# Designing a minibinder for a DUF5675 family protein

The target is a DUF5675 family protein from Bacteroidales.

Target sequence: MQNNLNTLILVREEFYTDRTIGSILYRNRLYVRTLEPPYYPPENTLHNTANTAVPFAAYRLKFHDSPRHGLQKLYLCDVPHRSGILIHAGNTPADTLGCILTGIGFRNGRLTESRSALRQIEALARGIQITHREIFLYITR

Starting binder sequence: MTEEEKEVVRAFRAFIRELRKSGDLSEKKFKAINKELDKFVEAGEKMPDYDEEFIEALLEILKE

This is the structural model for those sequences.
């Protein structure tokens, strides 16, 4: 059952034609910055959903072994019509491939310290899993 | 602790071992996190508020 103790919140802050910028918070603390593909509302059927930010919703997270991105990555469950949506390392919109990238900040339009930010989120998710069993990502604006 | 809870703790310990091995976690942080995990396991059902203290300790260790 989703609650504020088992939920990371992704707040999408800026929407551009080539990217979406936000932050992941836990219990009202800023934790990391995020980069996603451009967001298009679900009623807009003219865009390729594989290259768009996932719908606003709460998603259950699980740890998943990805041949491409590595072992035990955070995986968004039950994304409509899509699979393989992860939180992973990368710096630019081209690196997303539909996923959520993490960083400490931005420099020249690129995420900085993406691997370090990812490790922090993964460790926090592990802590939530120990204390509350389930982990959710609530995506809002 | 249930068997499922024990498995989650084992997974966490394995995760931080891999981070130490890869150089993504210092020996100091590795030891500190394991110490907090030991405290969490010992607290168990005796200290209901320890979940929040564990999370705060983990966040502080990771920020250092």
């Amino acid at each position: 059952m989703q609650n504020n103790l088992n939920t990371l919140i992704l707040v999408r802050e800026e929407f551009y034609t080539d990217r979406t910028i936000g932050s992941i918070l836990y219990r009202n603390r800023l934790y990391v910055r995020t980069l996603e593909p451009p967001y298009y509302p679900p009623e807009n059927t003219l865009h390729n959903t594989a290259n768009t930010a996932v719908p606003f919703a709460a998603y259950r997270l699980k740890f998943h072994d990805s041949p491409r991105h590595g072992l035990q990555k955070l995986y968004l469950c039950d994304v409509p019509h899509r699979s393989g949506i992860l939180i992973h390392a990368g710096n630019t919109p081209a690196d997303t491939l539909g996923c959520i990238l993490t960083g400490i900040g931005f420099r020249n339009g690129r995420l900085t310290e993406s691997r370090s930010a990812l490790r922090q989120i993964e460790a926090l998710a592990r802590g939530i899993q120990i204390t509350h069993r389930e982990i959710f990502l609530y995506i809002t604006r | 602790m249930t068997e499922e809870e024990k498995e989650v703790v084992r997974a966490f310990r394995a995760f931080i071992r891999e981070l130490r091995k890869s150089g993504d976690l210092s020996e100091k942080k590795f030891k500190a996190i394991n110490k907090e995990l030991d405290k969490f396991v010992e607290a168990g059902e005796k200290m209901p508020d320890y979940d929040e203290e564990f999370i705060e300790a983990l966040l502080e260790i990771l920020k250092e």

All structures and shifts in binding described here are predictions, not measurements.

## The hydrophobic patch and its flanking arginines

The first design applies V8L and E52R to the starting binder, our initial reference, and computed binding goes down sharply. Val8, on binder helix 1, rests against target Gln129 and Ile130, while Glu52, on helix 3, forms a salt bridge with target Arg27. Leucine may crowd the first site, and arginine would put like charges together at the second.

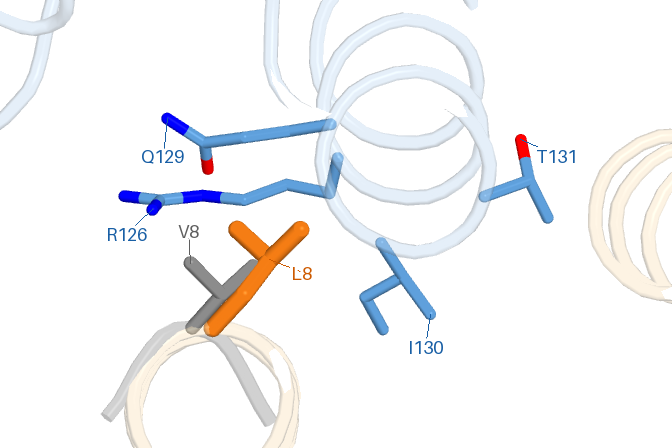
V8L overlaid on the reference pose, with the old side chain gray, the new one orange, and target residues including Gln129 and Ile130 blue. The close-ups each come from a single predicted structure, whose polar contacts are dashed; the text follows the consensus of the predictions, so the two can differ.

With F40M and F54Y, predicted affinity falls steeply. Phe40 on helix 2 touches target Ile130 and Thr131, and Phe54 on helix 3 covers target Gly127 and Thr131. The variant has no reliable placement, perhaps because one ring is lost or the other gains a hydroxyl that is awkward to bury.

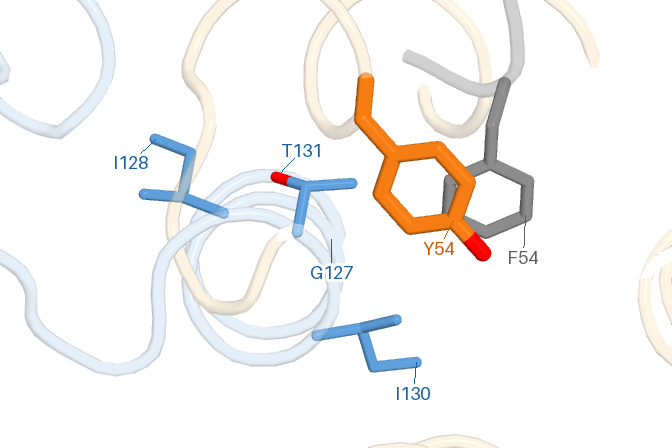
F54Y overlaid on the reference pose, near target Gly127 and Thr131.

Pairing E4Q with D24L sends computed binding far down. The binder's Glu4 and loop residue Asp24 form salt bridges with target Arg133 and Arg119, respectively. Both replacements are neutral, so lost charge pairing is a plausible cause.

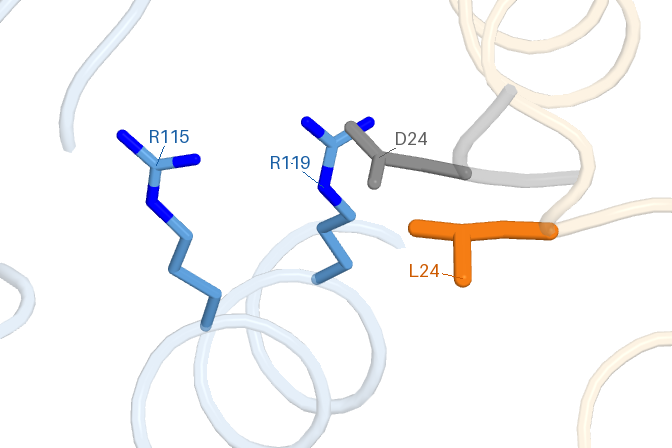
D24L beside target Arg115 and Arg119.

Next come A11R and F40Y, and predicted affinity rises sharply. Arg11 on helix 1 only grazes target Arg126, as alanine did, and Tyr40 keeps phenylalanine's contacts with target Ile130 and Thr131. Elsewhere, binder Lys46 now meets target Thr131, Leu59 reaches target Arg29, and Glu52 shifts its packing from target Arg27 to target Leu5 while keeping its salt bridge. The binder may settle more snugly, but neither edit's own contacts explain the gain. Both are carried into the new reference.

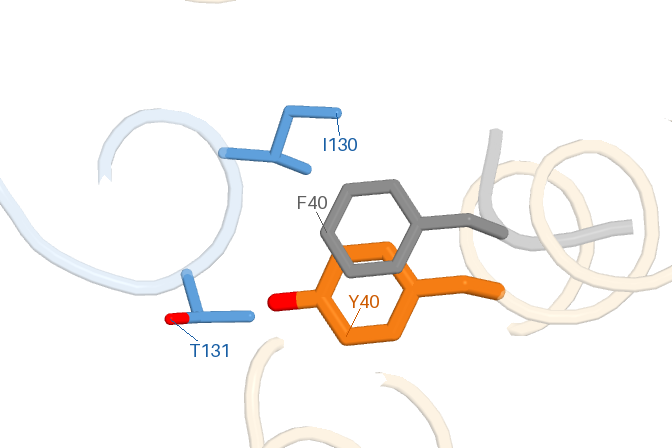
F40Y beside target Ile130 and Thr131.

## Around target Thr131 and Arg29

L37P with D51S lowers computed binding greatly. Leu37 on helix 2 touches target Ile130, and Asp51 on helix 3 lies against target Thr131. Proline lacks the backbone hydrogen a helix relies on and could distort helix 2, while serine has less reach than aspartate.

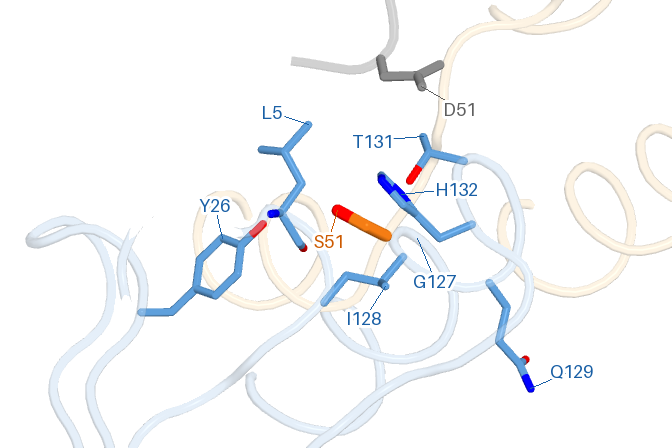
D51S overlaid on the reference pose, near target Thr131 and His132.

After R11H and E60K, predicted affinity falls far below the reference. Binder Arg11 has little contact with target Arg126 to lose, but Glu60 on helix 3 pairs with target Arg29. Lysine would turn that attraction into repulsion, though histidine may share the blame.

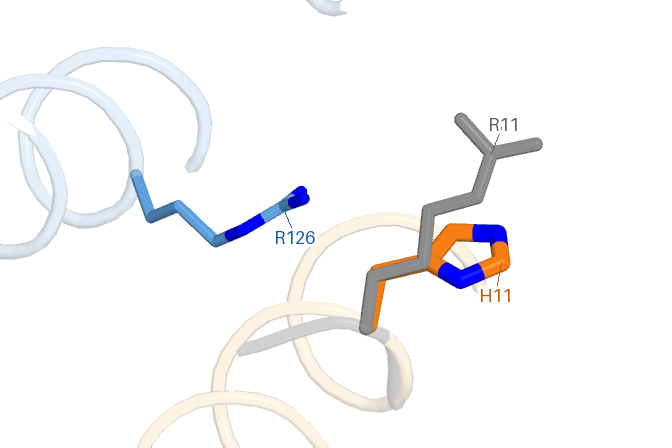
R11H overlaid on the reference pose, near target Arg126.

Combining L37Y and K46L takes computed binding down a long way. The binder's loop residue Lys46 donates a hydrogen bond to the backbone of target Thr131, which a leucine side chain cannot do. Tyrosine may also be too bulky for Leu37's place against target Ile130.

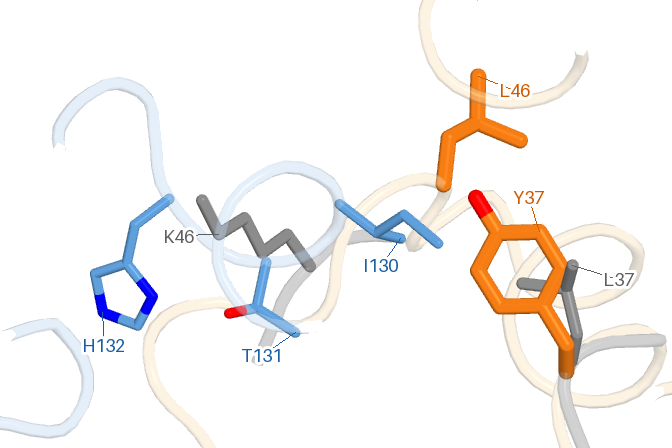
K46L and L37Y overlaid on the reference pose, near target Ile130, Thr131 and His132.

The helix 3 edits L59F and L62K bring a large fall in predicted affinity. Leu59 nestles among target Tyr26, Arg29 and Leu124, and Leu62 covers target Ala123. A rigid ring may fit the first site poorly, and lysine would bring charge to a nonpolar contact.

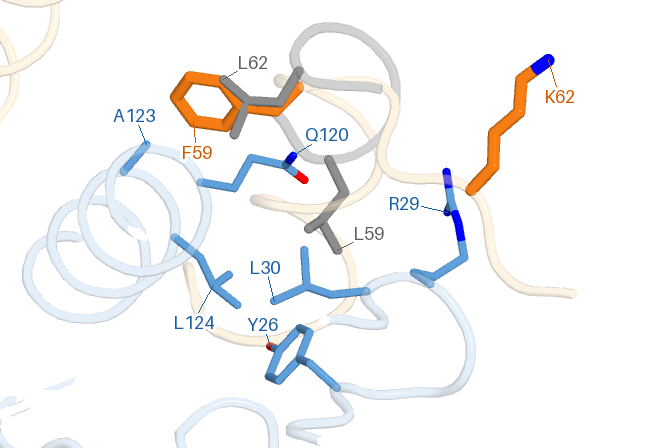
L59F and L62K overlaid on the reference pose, near target Tyr26, Arg29, Ala123 and Leu124.

With Y40D and E56K, computed binding goes down steeply. Aspartate replaces the ring lying on target Ile130 and Thr131 with a short, charged group. Lysine cannot keep the salt bridges from binder Glu56 to target Arg27 and Arg29. With no dependable model of the complex, this design alone cannot separate the two effects.

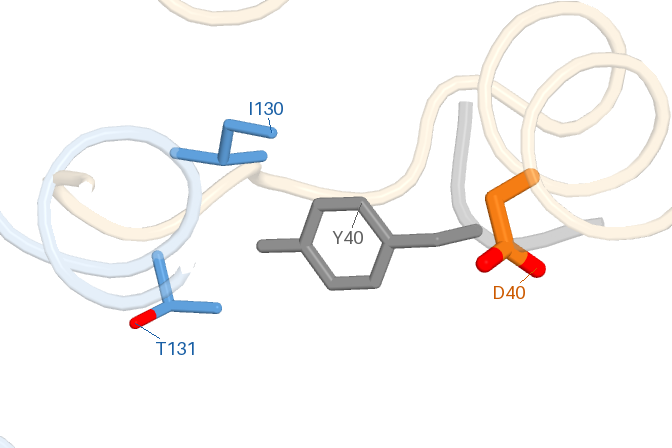
Y40D overlaid on the reference pose, near target Ile130 and Thr131.

## Along binder helix 3

When I55L accompanies E56K, predicted affinity rises. Ile55 touches target Tyr26 and Thr131, whereas Leu55 lies along the target helix at Gly127, Ile128 and Thr131. Leucine branches farther from the backbone, which may suit that surface. Lys56 gives up both salt bridges yet leans on target Arg29 despite their like charges. Binder Lys63 is no longer near that arginine, and Lys46 loses its packing against target Thr131.

Both edits join the reference, though neither can be credited alone. Since Lys56 is tolerated here, Y40D looks the likelier cause of the previous design's fall.

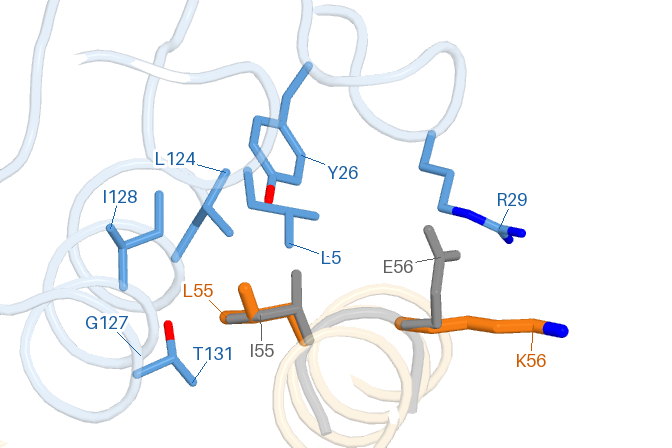
I55L and E56K beside target Tyr26, Arg29, Gly127, Ile128 and Thr131.

D51F plus E52D drives computed binding far down. Binder Asp51 now touches target Thr131 and His132, where phenylalanine may be too large. Glu52 touches target Leu5 and pairs with target Arg27, and aspartate, one carbon shorter, may not reach them.

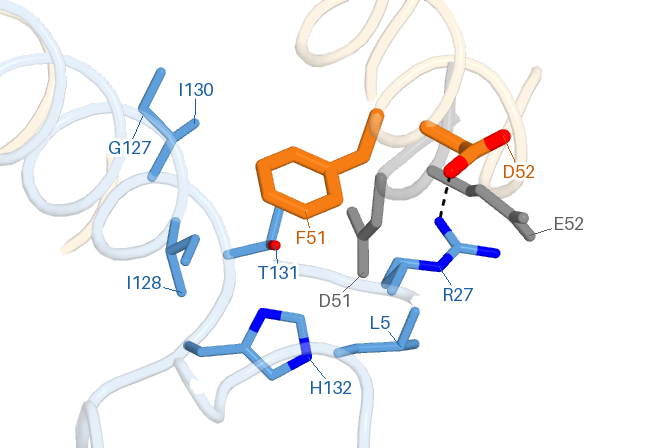
D51F and E52D with target Leu5, Arg27, Thr131 and His132.

Trying E52D with L55I instead, predicted affinity again falls heavily. Asp52 makes no lasting contact with the target, so the salt bridge to target Arg27 is gone. Ile55 keeps leucine's partners and adds target Tyr26, but binder Phe12, Asp51 and Phe54 lose contact with target Gly127, His132 and Ile130, respectively. Reach seems to matter at position 52, although isoleucine may contribute to the loss.

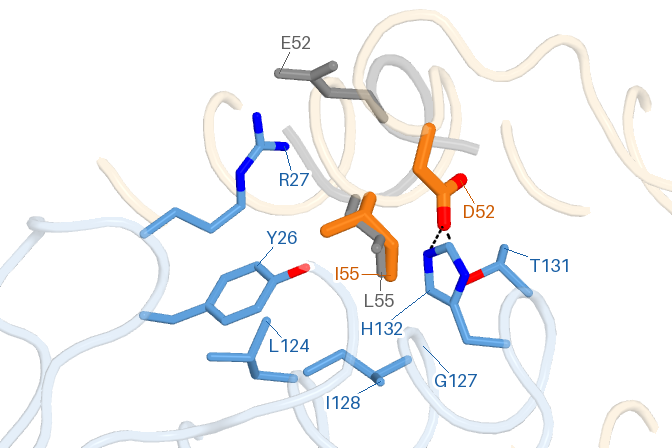
L55I and E52D with target Tyr26, Arg27, Gly127 and Ile128.

## The edge near target Arg115 and the central patch

S22Y and L59W together lower computed binding sharply. Ser22 on helix 1 only brushes target Arg115, while Leu59 sits against target Tyr26, Arg29 and Leu124. As with phenylalanine earlier, a large ring may overfill Leu59's site, but neither ring is tested alone.

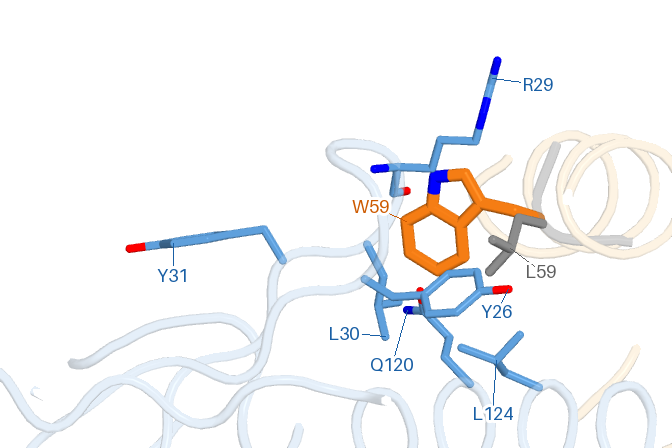
L59W overlaid on the reference pose, near target Tyr26, Arg29 and Leu124.

For the loop edits D24V and L25N, the fall in predicted affinity is large. In this reference, Asp24 forms a salt bridge with target Arg115 and rests on target Arg119, and valine cannot supply its charge. Leu25 has no consistent target partner, so any effect of asparagine may act through the binder's own shape.

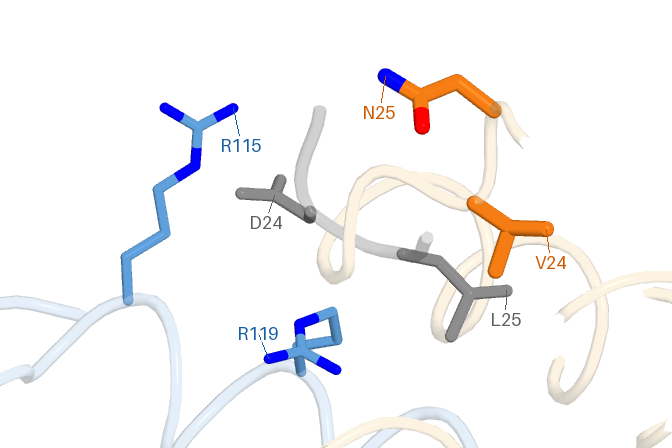
D24V and L25N overlaid on the reference pose, near target Arg115 and Arg119.

With V8W and D24W, computed binding goes down markedly, ending far below the reference. One tryptophan replaces a compact valine against target Gln129 and Ile130, and the other removes the acid facing target Arg115. Crowding, lost charge or both could be responsible.

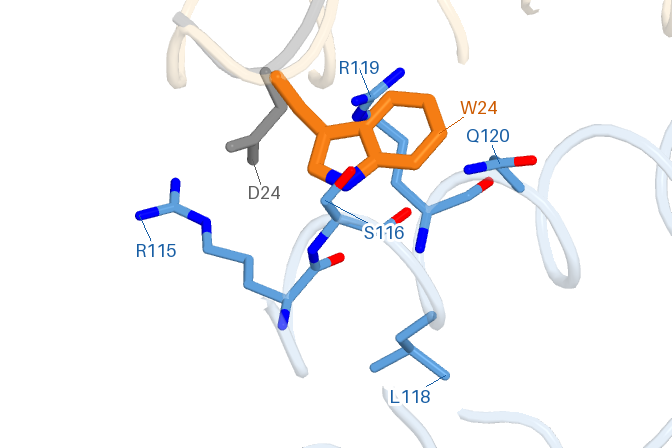
D24W overlaid on the reference pose, near target Arg115 and Arg119.

Putting D24V with L55I makes predicted affinity fall steeply, leaving no trustworthy bound arrangement. Valine gives up the salt bridge to target Arg115, and isoleucine may alter the fit against target Gly127 and Ile128. Every design lacking binder Asp24 fares poorly, though each carries a second edit.

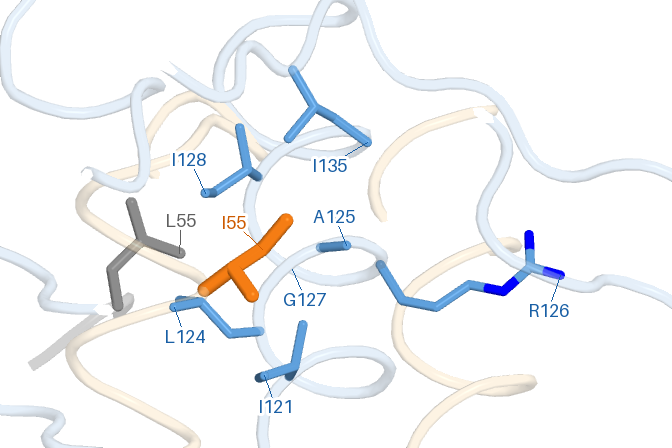
L55I overlaid on the reference pose, near target Leu124, Gly127 and Ile128.

## The whole interface

The best design overall carries A11R, F40Y, I55L and E56K, and its computed binding is far above that of the start.

Final sequence: MTEEEKEVVRRFRAFIRELRKSGDLSEKKFKAINKELDKYVEAGEKMPDYDEEFLKALLEILKE

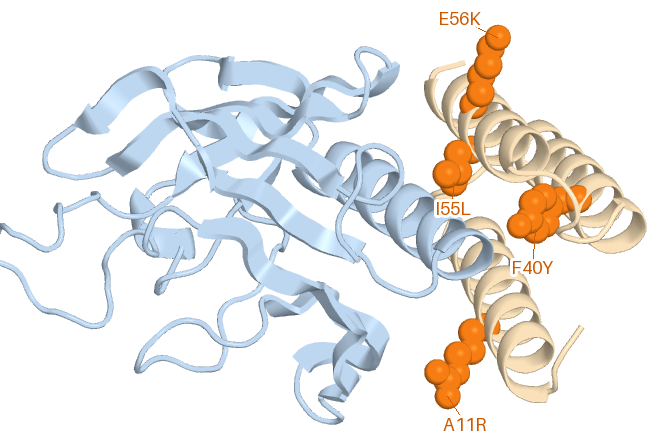
The final complex, with the target pale blue, the binder pale orange and side chains that differ from the start as orange spheres.

The predictions favor a hydrophobic face covering the target helix from Ala123 to Thr131. On the binder, that means aromatic rings at Phe12, Phe15, Tyr40 and Phe54, compact valines at 8 and 9, and leucines at 55, 59 and 62. Around this face, they favor acids that reach target arginines: binder Glu4 for Arg133, Asp24 for Arg115 or Arg119, and Glu52 for Arg27. Binder position 56 need not be acidic, at least alongside Leu55.

Because the edits come in pairs, the cautions are inferences. On the binder, the predictions argue against extra bulk at 8 and 59, losing the ring at 40, proline in helix 2, lysine at 60 or 62, removing the charge at 24, and shortening or reversing the acid at 52.